A binder for this site on the carotenoid oxygenase from Candidatus Roizmanbacteria had to suit two kinds of surface at once. One was a stretch of helices rich in leucine and phenylalanine, where association would depend on fitting nonpolar shapes together. The other mixed acidic, basic and hydroxyl groups, which are costly to remove from water unless they find new partners. All structures and binding effects described here were computed rather than measured, and they may be mistaken.

The target sequence was: MKTIIFDFDGTIADTWKVVIKILKEKEEEWGLPAITKETFADFRGKPFLELIKKYNIVLLKLPFVVSKTQKELKSRMVQVSLFKGVKEVIMNLKKREYHLGILTTNSKENVLFFLKRHGLDVFDFIQSEPSLLGKDKALRKILDKNSLEPTEVLYIGDEIRDIDACKENNVKIISVTWGFNTKDILKTNNPDFLVDHPSEILKIIGE

The starting design, a 69-residue minibinder with four helices, was: MSIDVSKFTFKSFFKIAEKITEKELKKLKKILKEKGIKKAEKALIMLIRQKFDPDGKLAKELIKYLEKQ

Predicted starting complex, target first:
């Protein structure tokens, strides 16, 4: 194992916490369903098509809500925090001289701003891939661009999309449960490893 | 690239919708005013299909959802 690639949103940065905060603050103004513990759990763990039926969601509203949320989020990027324990893991891996990368659909500018602000500007590459192509093609691009063998790479991510992309590319994944997808949906998608705390990443890599 | 609708989540939708431009949103709003909500929602589904759903798998399910409303 030579190279470790992290997802950004939901793995390193708690972007979704700020998005949820925006949606809660704006729920009456934007006419959103109330965000409860049950609603939040549903949105993290259940398919989109099931949820639009359950909550009788007006499809046309969704892109406008997303647009408004993005405008609000832009002014709140300083509120986006690290997940607890993640900085310590990344700094430990850097000290061990691992090749460190980020694969993200977020903008490279936002990622660099975040990393600098948190003293984490230690990554060897950042691949921002906002394309319509899935994460599987984006991961393939990284492998080819950096001349990496799949067996030399470990991926760390919080969504089932990450698991699928890694399987497609024969890359091992550590799925993390502190991000967007629930532990249950991650587990049922058979990641190579599943961890609840960042420190467990070091146990897997060290051995 | 192909969307697997069984694994398509609200986060998936949020990521797609982030890429819908202000010009495209303004066009949807104009269709809503001139032709009503059903036409505007169909235009949204076609936009999603065009930009993000080349196989039309998500669009088919969204059309079914609208037909049940």
């Amino acid at each position: 194992m030579k190279t470790i690639i992290f997802d950004f949103d939901g793995t390193i940065a708690d972007t979704w916490k700020v998005v949820i905060k925006i949606l809660k603050e704006k729920e009456e103004e934007w006419g959103l369903p109330a965000i409860t513990k049950e609603t939040f759990a549903d949105f993290r763990g259940k398919p989109f098509l099931e949820l639009i039926k359950k909550y009788n969601i007006v499809l046309l509203k969704l892109p406008f809500v997303v647009s408004k949320t993005q405008k609000e989020l832009k002014s709140r990027m300083v509120q986006v925090s690290l997940f607890k324990g993640v900085k310590e893991v990344i700094m430990n891996l850097k000290k061990r001289e691992y090749h460190l990368g980020i694969l993200t659909t977020n903008s490279k500018e936002n990622v660099l701003f975040f990393l600098k602000r948190h003293g984490l500007d230690v990554f060897d590459f950042i691949q921002s891939e906002p394309s319509l192509l899935g994460k599987d093609k984006a991961l393939r691009k990284i492998l080819d661009k950096n001349s990496l063998e799949p067996t030399e790479v470990l991926y760390i991510g919080d969504e089932i999309r990450d698991i699928d992309a890694c399987k497609e590319n024969n890359v091992k994944i550590i799925s993390v449960t502190w991000g967007f997808n629930t532990k249950d949906i991650l587990k049922t998608n058979n990641p190579d490893f599943l961890v609840d705390h960042p420190s467990e990443i070091l146990k897997i890599i060290g051995e | 690239m192909s969307i697997d609708v069984s694994k398509f989540t609200f986060k998936s939708f949020f990521k797609i919708a982030e890429k819908i431009t202000e010009k495209e949103l303004k066009k949807l709003k104009k269709i809503l005013k001139e032709k009503g909500i059903k036409k505007a929602e169909k235009a949204l589904i076609m936009l999603i299909r065009q930009k993000f759903d080349p196989d039309g798998k998500l669009a088919k399910e969204l059309i079914k959802y609208l037909e049940k409303q």

In the starting complex, binder helix 1 spanned both surfaces, from target F43, F48 and V66 to target T105 and E159. The other helices gathered mainly around target L59, L60, P63 and F64.

## Trial 1: S6→K/K11→R/K19→Q/L32→Y

By the model's reckoning, the S6→K/K11→R/K19→Q/L32→Y variant was a stronger binder than the starting design. Binder R11 kept the lysine's packing against target W16, E159 and F180 and its salt bridge to E159, but lost the bridge to target D158. Binder K6, Q19 and Y32 met the same partners as their predecessors, so the contacts did not explain the gain. All four substitutions were carried forward, and this variant became the current lead.

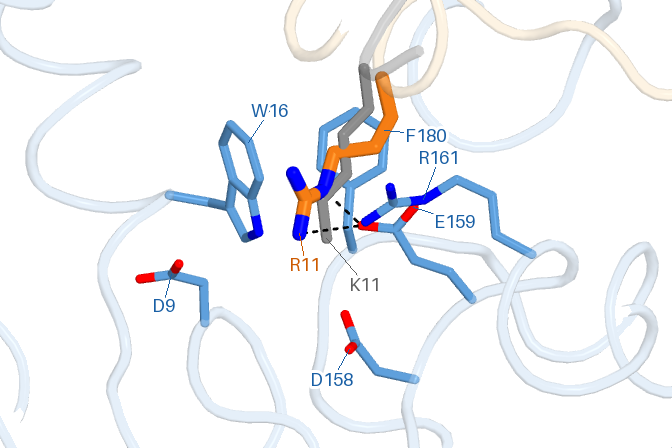
K11→R near target W16, D158, E159 and F180, with the old side chain gray, the new one orange and target residues blue. In every panel, a dashed line is a polar contact in that particular model; the description keeps to bonds found in a majority of the models.

## Trial 2: K7→H/L25→Y/E41→Y/E61→R

With K7→H/L25→Y/E41→Y/E61→R, predicted affinity fell far below that of the current lead. The variant could not be placed reliably on the target. Binder L25 had rested on target P63 and F64, while binder E41 had hydrogen-bonded to the backbone of target L59 and L60. Tyrosines may have been too bulky there, although the changes also removed binder K7, a salt-bridge partner of target D164.

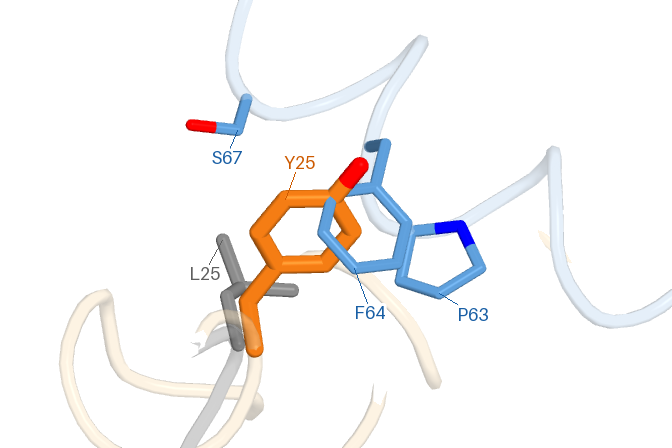
L25→Y beside target P63, F64 and S67, with the variant laid onto the earlier design's pose.

## Trial 3: K6→R/T9→Q

For K6→R/T9→Q, predicted binding showed no clear movement. Binder residue 6 still only grazed target P47. Binder Q9 packed against target I160 and hydrogen-bonded to target N181, both of which threonine had merely brushed. An exposed hydrogen bond often just replaces one with water, which may be why it added little. Neither substitution was kept.

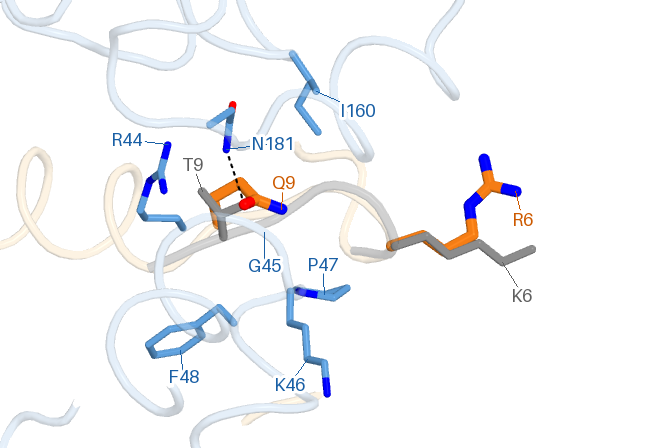
T9→Q and K6→R near target P47, F48, I160 and N181.

## Trial 4: K15→E/A17→L

The model judged K15→E/A17→L a stronger binder than the current lead. Charge reversal at binder position 15 exchanged a salt bridge with target D9 for one with target R161, while preserving packing against target T105. Binder L17 retained alanine's contacts with target P63 and V66 and also reached target L62, plausibly filling that nonpolar patch more completely. The pair entered the lead together, with their contributions unseparated.

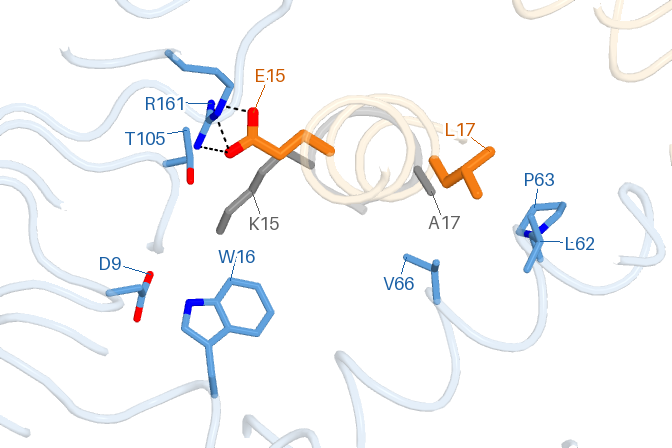
K15→E and A17→L among target D9, L62, P63, V66, T105 and R161.

## Trial 5: S12→D/E15→K

Computed affinity stayed flat with S12→D/E15→K. Restoring lysine at binder position 15 broke its salt bridge to target R161, but added a hydrogen bond to target T105 and packing against target L132. Meanwhile binder D12 took up the bridge to R161, which serine had hardly touched. The acid may therefore have been able to serve from either helical turn. The current lead was retained.

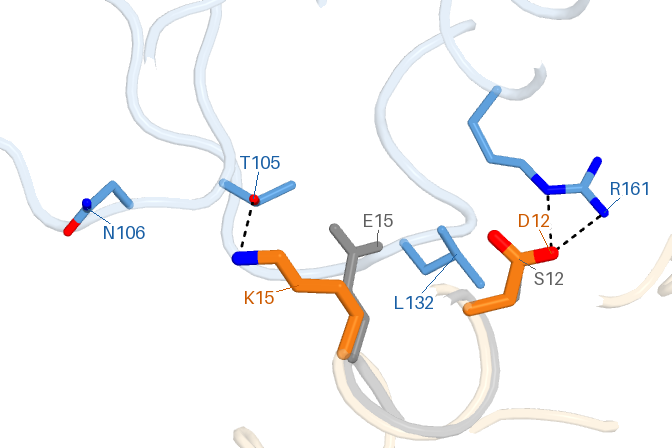
E15→K and S12→D near target T105, L132 and R161.

## Trial 6: F10→I/L58→I

The predicted direction of binding for F10→I/L58→I was upward. Binder I10 stayed against target F43 and F48, and traded the phenylalanine's contact with target L62 for target L51 and F180. Next door, binder T9 gained packing against target R161. The compact, branched side chain may have nested better among the aromatic rings. Binder residue 58 made no lasting target contact in either form, though an effect through the fold remained possible. Both substitutions joined the lead.

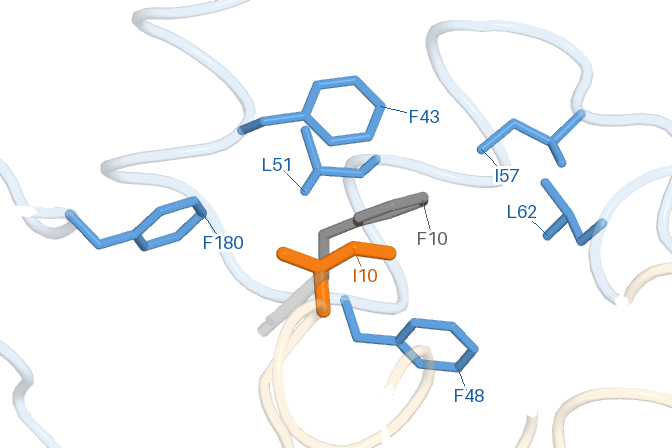
F10→I among target F43, F48, L51, L62 and F180.

## Trial 7: M1→S/K29→E

As modelled, M1→S/K29→E bound about as well as the current lead. Binder S1 gave up methionine's contact with target L132, while binder E29 lay against target F64 as lysine had. This suggested that the terminal contact mattered little, and that position 29 worked through its methylene groups more than its charge. Neither change was adopted.

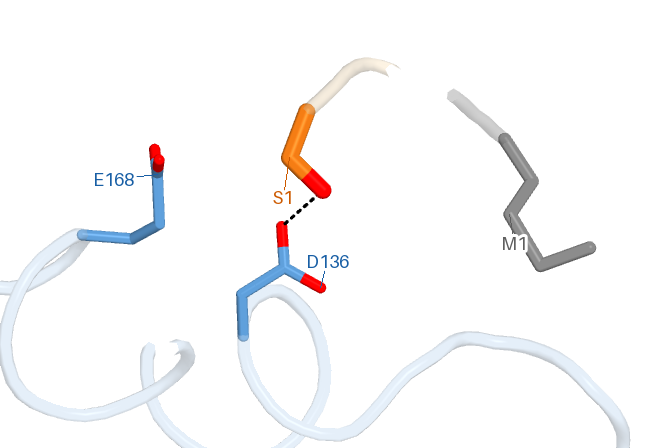
M1→S with target D136 and E168, the old binder laid onto the new pose.

## Trial 8: I10→F/S12→D/I20→L/E41→D

Predicted affinity went down with I10→F/S12→D/I20→L/E41→D. Binder F10 shifted from target L51 and F180 toward target I57 and L62. Binder D12 lost serine's hydrogen bond to target R161 and, unlike in trial 5, formed no salt bridge. The shorter binder D41 still bonded to the backbone of target L60 but no longer reached L59. Any of these losses could have contributed, whereas binder residue 20 remained marginal to the interface.

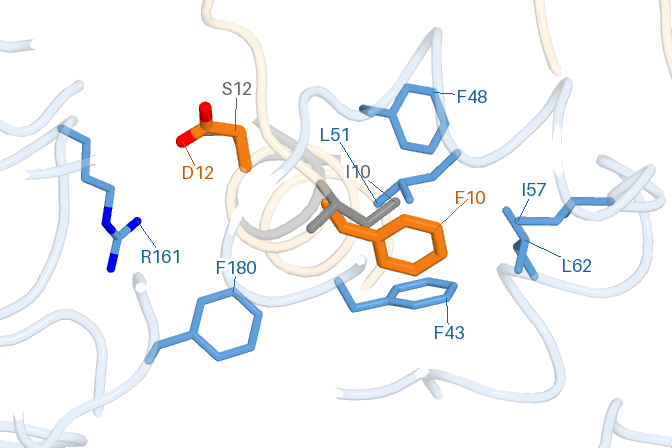
I10→F and S12→D near target F43, F48, L51, R161 and F180.

## Trial 9: I10→F/F13→M

For I10→F/F13→M, computed binding moved downward. Binder F10 again lacked isoleucine's contacts with target L51 and F180, and binder M13 held target F48 but released target L62. A second setback involving F10 strengthened the case for isoleucine, although losing the ring at binder position 13 might equally have been responsible.

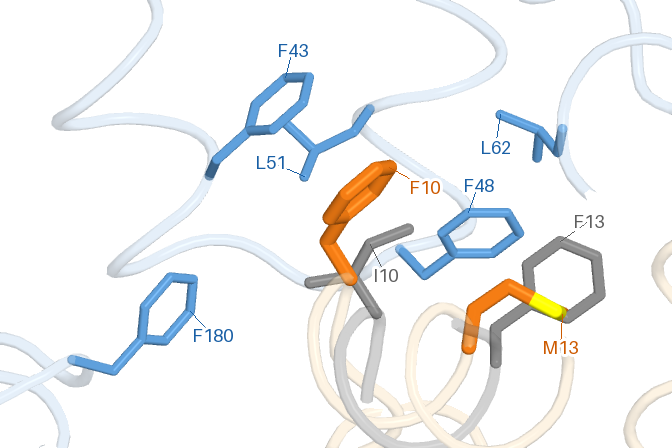
I10→F and F13→M among target F43, F48, L51, L62 and F180.

## Trial 10: L17→K/E22→W

By the model's estimate, L17→K/E22→W was a far weaker binder than the current lead. No dependable complex emerged. Lysine would have brought a charge into the nonpolar patch of target L62, P63 and V66, and tryptophan could not reproduce binder E22's pairing with target S67 and K71. Burying an unpartnered charge is expensive, making K17 a plausible but unproven cause.

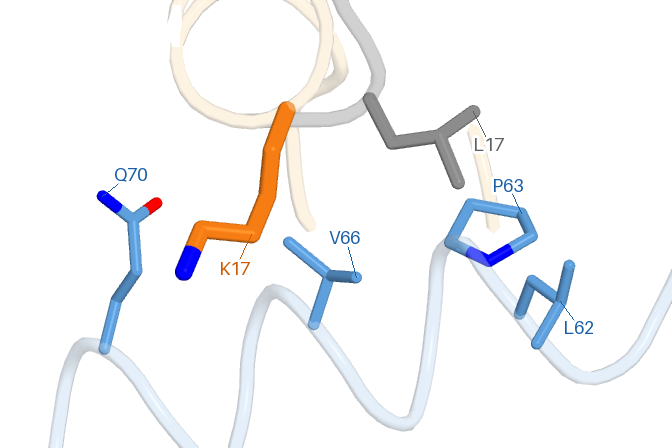
L17→K near target L62, P63, V66 and Q70, with the variant laid onto the earlier design's pose.

## Trial 11: M1→Y/F14→W

With M1→Y/F14→W, predicted affinity was essentially level. Binder W14 kept the contact with target V66 and extended to target T69, while binder Y1 left target L132 and only skimmed target K137. Position 14 apparently had room for a larger ring, but the pair offered no net advantage and was set aside.

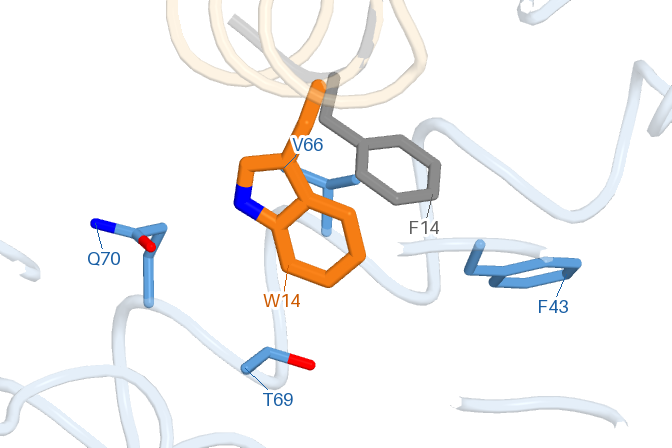
F14→W beside target F43, V66, T69 and Q70.

## Trial 12: T9→S/L25→A

T9→S/L25→A sent predicted binding steeply downward. Binder A25 no longer reached target P63 and F64, and nearby binder E22 lost its bonds to target S67 and K71. Binder S9 kept contact with target R161 but not I160. The leucine may have anchored this part of helix 2, although the loop substitution could have shared the cost.

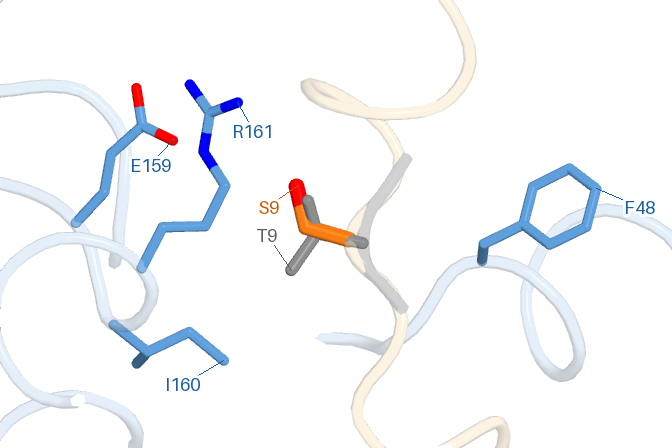
T9→S near target F48, E159, I160 and R161.

## Trial 13: S2→N/K7→N/E41→W/L44→F

The model rated S2→N/K7→N/E41→W/L44→F a much weaker binder than the current lead, and its position on the target was uncertain. Binder S2 and K7 had no persistent target contacts in the lead, so suspicion fell on helix 3. There, tryptophan removed the carboxylate that had bonded to the backbone of target L59 and L60, and phenylalanine may have crowded target P63, where binder L44 had sat.

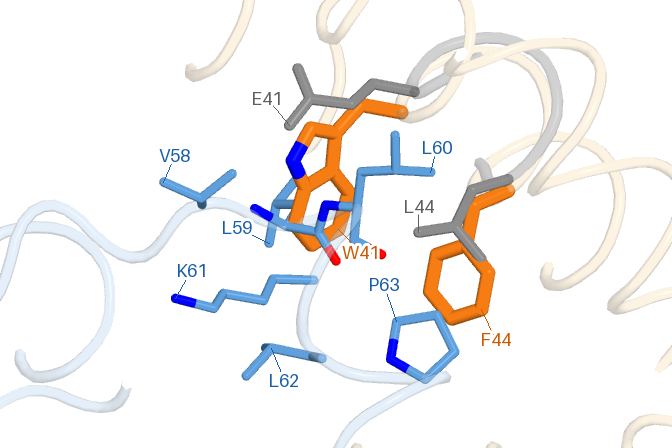
E41→W and L44→F beside target L59, L60 and P63, with the variant laid onto the earlier design's pose.

## Trial 14: I10→V/E22→P

Computed affinity held roughly steady with I10→V/E22→P. Binder V10 touched target F43 and F48 but not L51 or F180, and binder P22 abandoned the bonds to target S67 and K71. Those contacts thus appeared dispensable, which pointed further toward K17 in trial 10. It also suggested that any advantage of isoleucine lay in its compact β-branched shape, shared with valine, more than in its reach. The current lead stood.

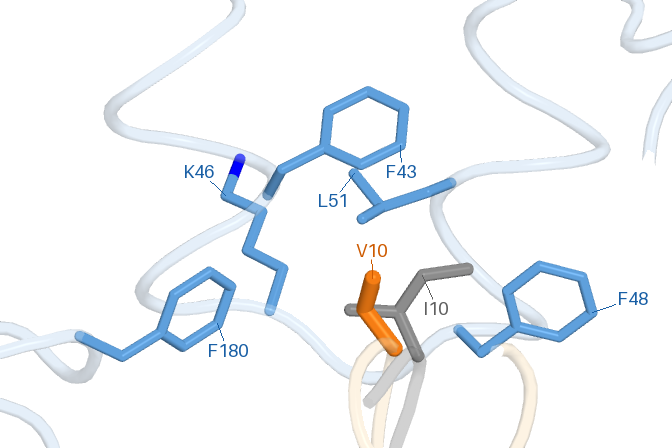
I10→V among target F43, F48, L51 and F180.

## Trial 15: L17→H/L25→G

For L17→H/L25→G, the expected direction of binding was sharply downward, with no trustworthy bound arrangement. The two binder leucines had jointly covered target L62, P63, F64 and V66. Histidine introduced a polar ring, while glycine removed a side chain and may have loosened helix 2. Together they probably dismantled the hydrophobic cover around target P63.

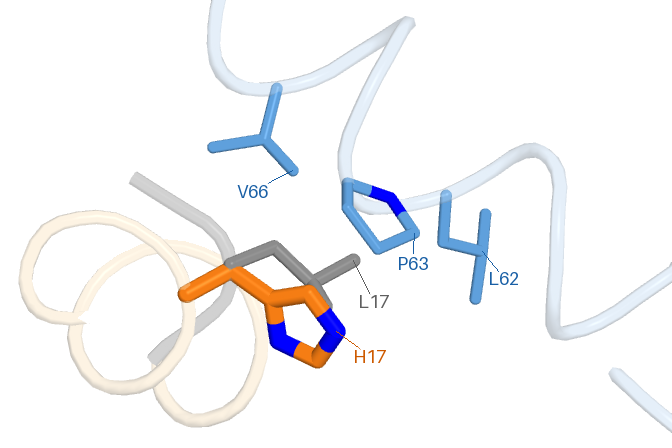
L17→H with target L62, P63 and V66.

## Trial 16: F13→Y/E15→D/A40→L/Y65→F

In the model, F13→Y/E15→D/A40→L/Y65→F bound far more weakly than the current lead. Lacking a hydroxyl, binder F65 lost the hydrogen bonds to the backbone of target I52 and I57. Binder D15 kept the salt bridge to target R161 but lost the hydrogen bond to target T105, and binder L40 met target F64 instead of L60. A new bond from binder Y13 to the backbone of target L59 did not make up the difference. Lost polar anchors and altered packing were both plausible causes.

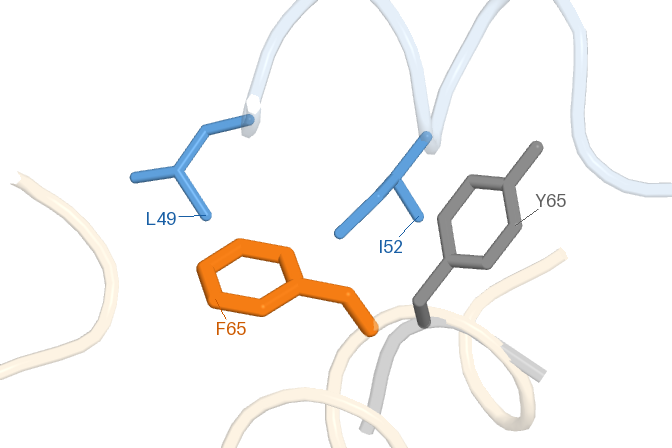
Y65→F beside target L49 and I52, the old binder laid onto the new pose.

## Trial 17: K7→N/R11→F/F14→L/E61→Y

Predicted affinity dropped heavily with K7→N/R11→F/F14→L/E61→Y. Binder F11 still lay against target W16 and E159, but without arginine's salt bridge or its contact with target F180. Binder L14 stayed on target V66, and binder N7 and Y61 added hydrogen bonds to target D164 and the target L49 backbone, respectively. Covering a carboxylate with an uncharged ring may have outweighed those additions, though that substitution was not tested alone.

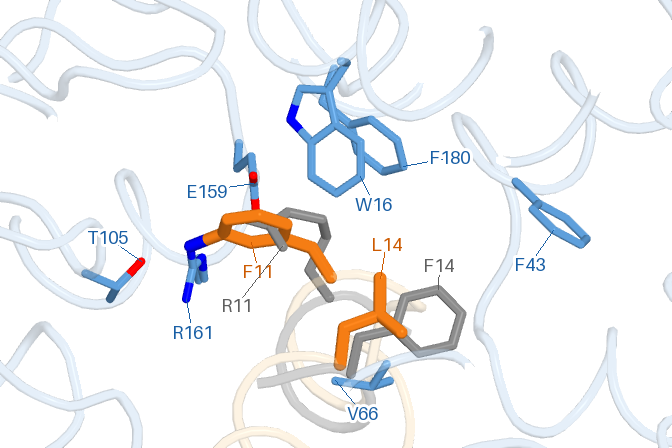
R11→F and F14→L near target W16, V66, E159, R161 and F180.

## Trial 18: M1→V/K7→A/L25→D/L44→F

With M1→V/K7→A/L25→D/L44→F, modelled binding turned strongly downward, and no convincing complex was obtained. Binder D25 would have presented a charge to target P63 and F64 in place of leucine, while binder F44 added bulk beside the same proline. These seemed likelier causes than the changes at binder position 1, which had tolerated replacement, or position 7, which lacked a stable contact.

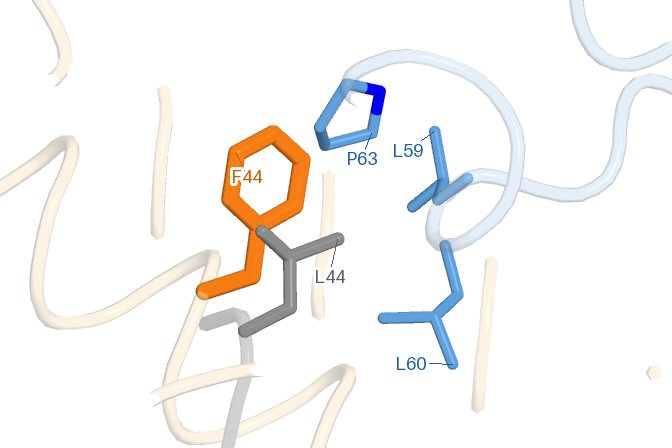
L44→F with target L59, L60 and P63.

## The resulting design and the demands of the site

The best design overall arose in trial 6 and carried S6→K/F10→I/K11→R/K15→E/A17→L/K19→Q/L32→Y/L58→I. It was predicted to bind far better than the starting design, through a confidently modelled interface.

Its sequence was: MSIDVKKFTIRSFFEILEQITEKELKKLKKIYKEKGIKKAEKALIMLIRQKFDPDGKIAKELIKYLEKQ

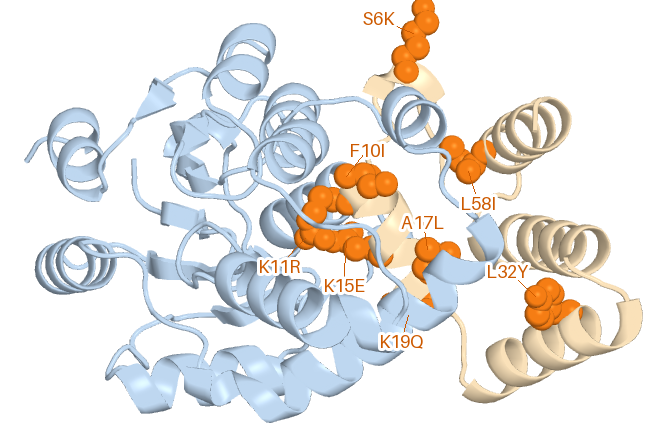
The whole final complex, with the target pale blue, the binder pale orange and side chains that differ from the start as orange spheres.

Because substitutions always came in groups, the preferences of single positions remained inferences. Most consistently, the predictions favored leucines at binder positions 17, 25 and 44, surrounding target P63 and its nonpolar neighbors. Every variant that replaced one of these leucines fared far worse, whether the replacement was charged, aromatic or small. Against target F43 and F48, they favored a compact branched residue, isoleucine or valine, at binder position 10, flanked in the best design by binder F8 and F13.

Among polar contacts, the predictions favored a cation at binder position 11 for target E159, and were compatible with an acid facing target R161 from either binder E15 or D12. They also favored keeping binder E41 and Y65, whose carboxylate and hydroxyl were suited to bonding with the target backbone. Binder positions 1, 6, 22 and 29 each accepted at least one change with little net effect. The changes to avoid were charges or gaps over the hydrophobic patch, extra bulk on the contact face of helix 3, and shortening or stripping the polar groups that anchored the binder around it.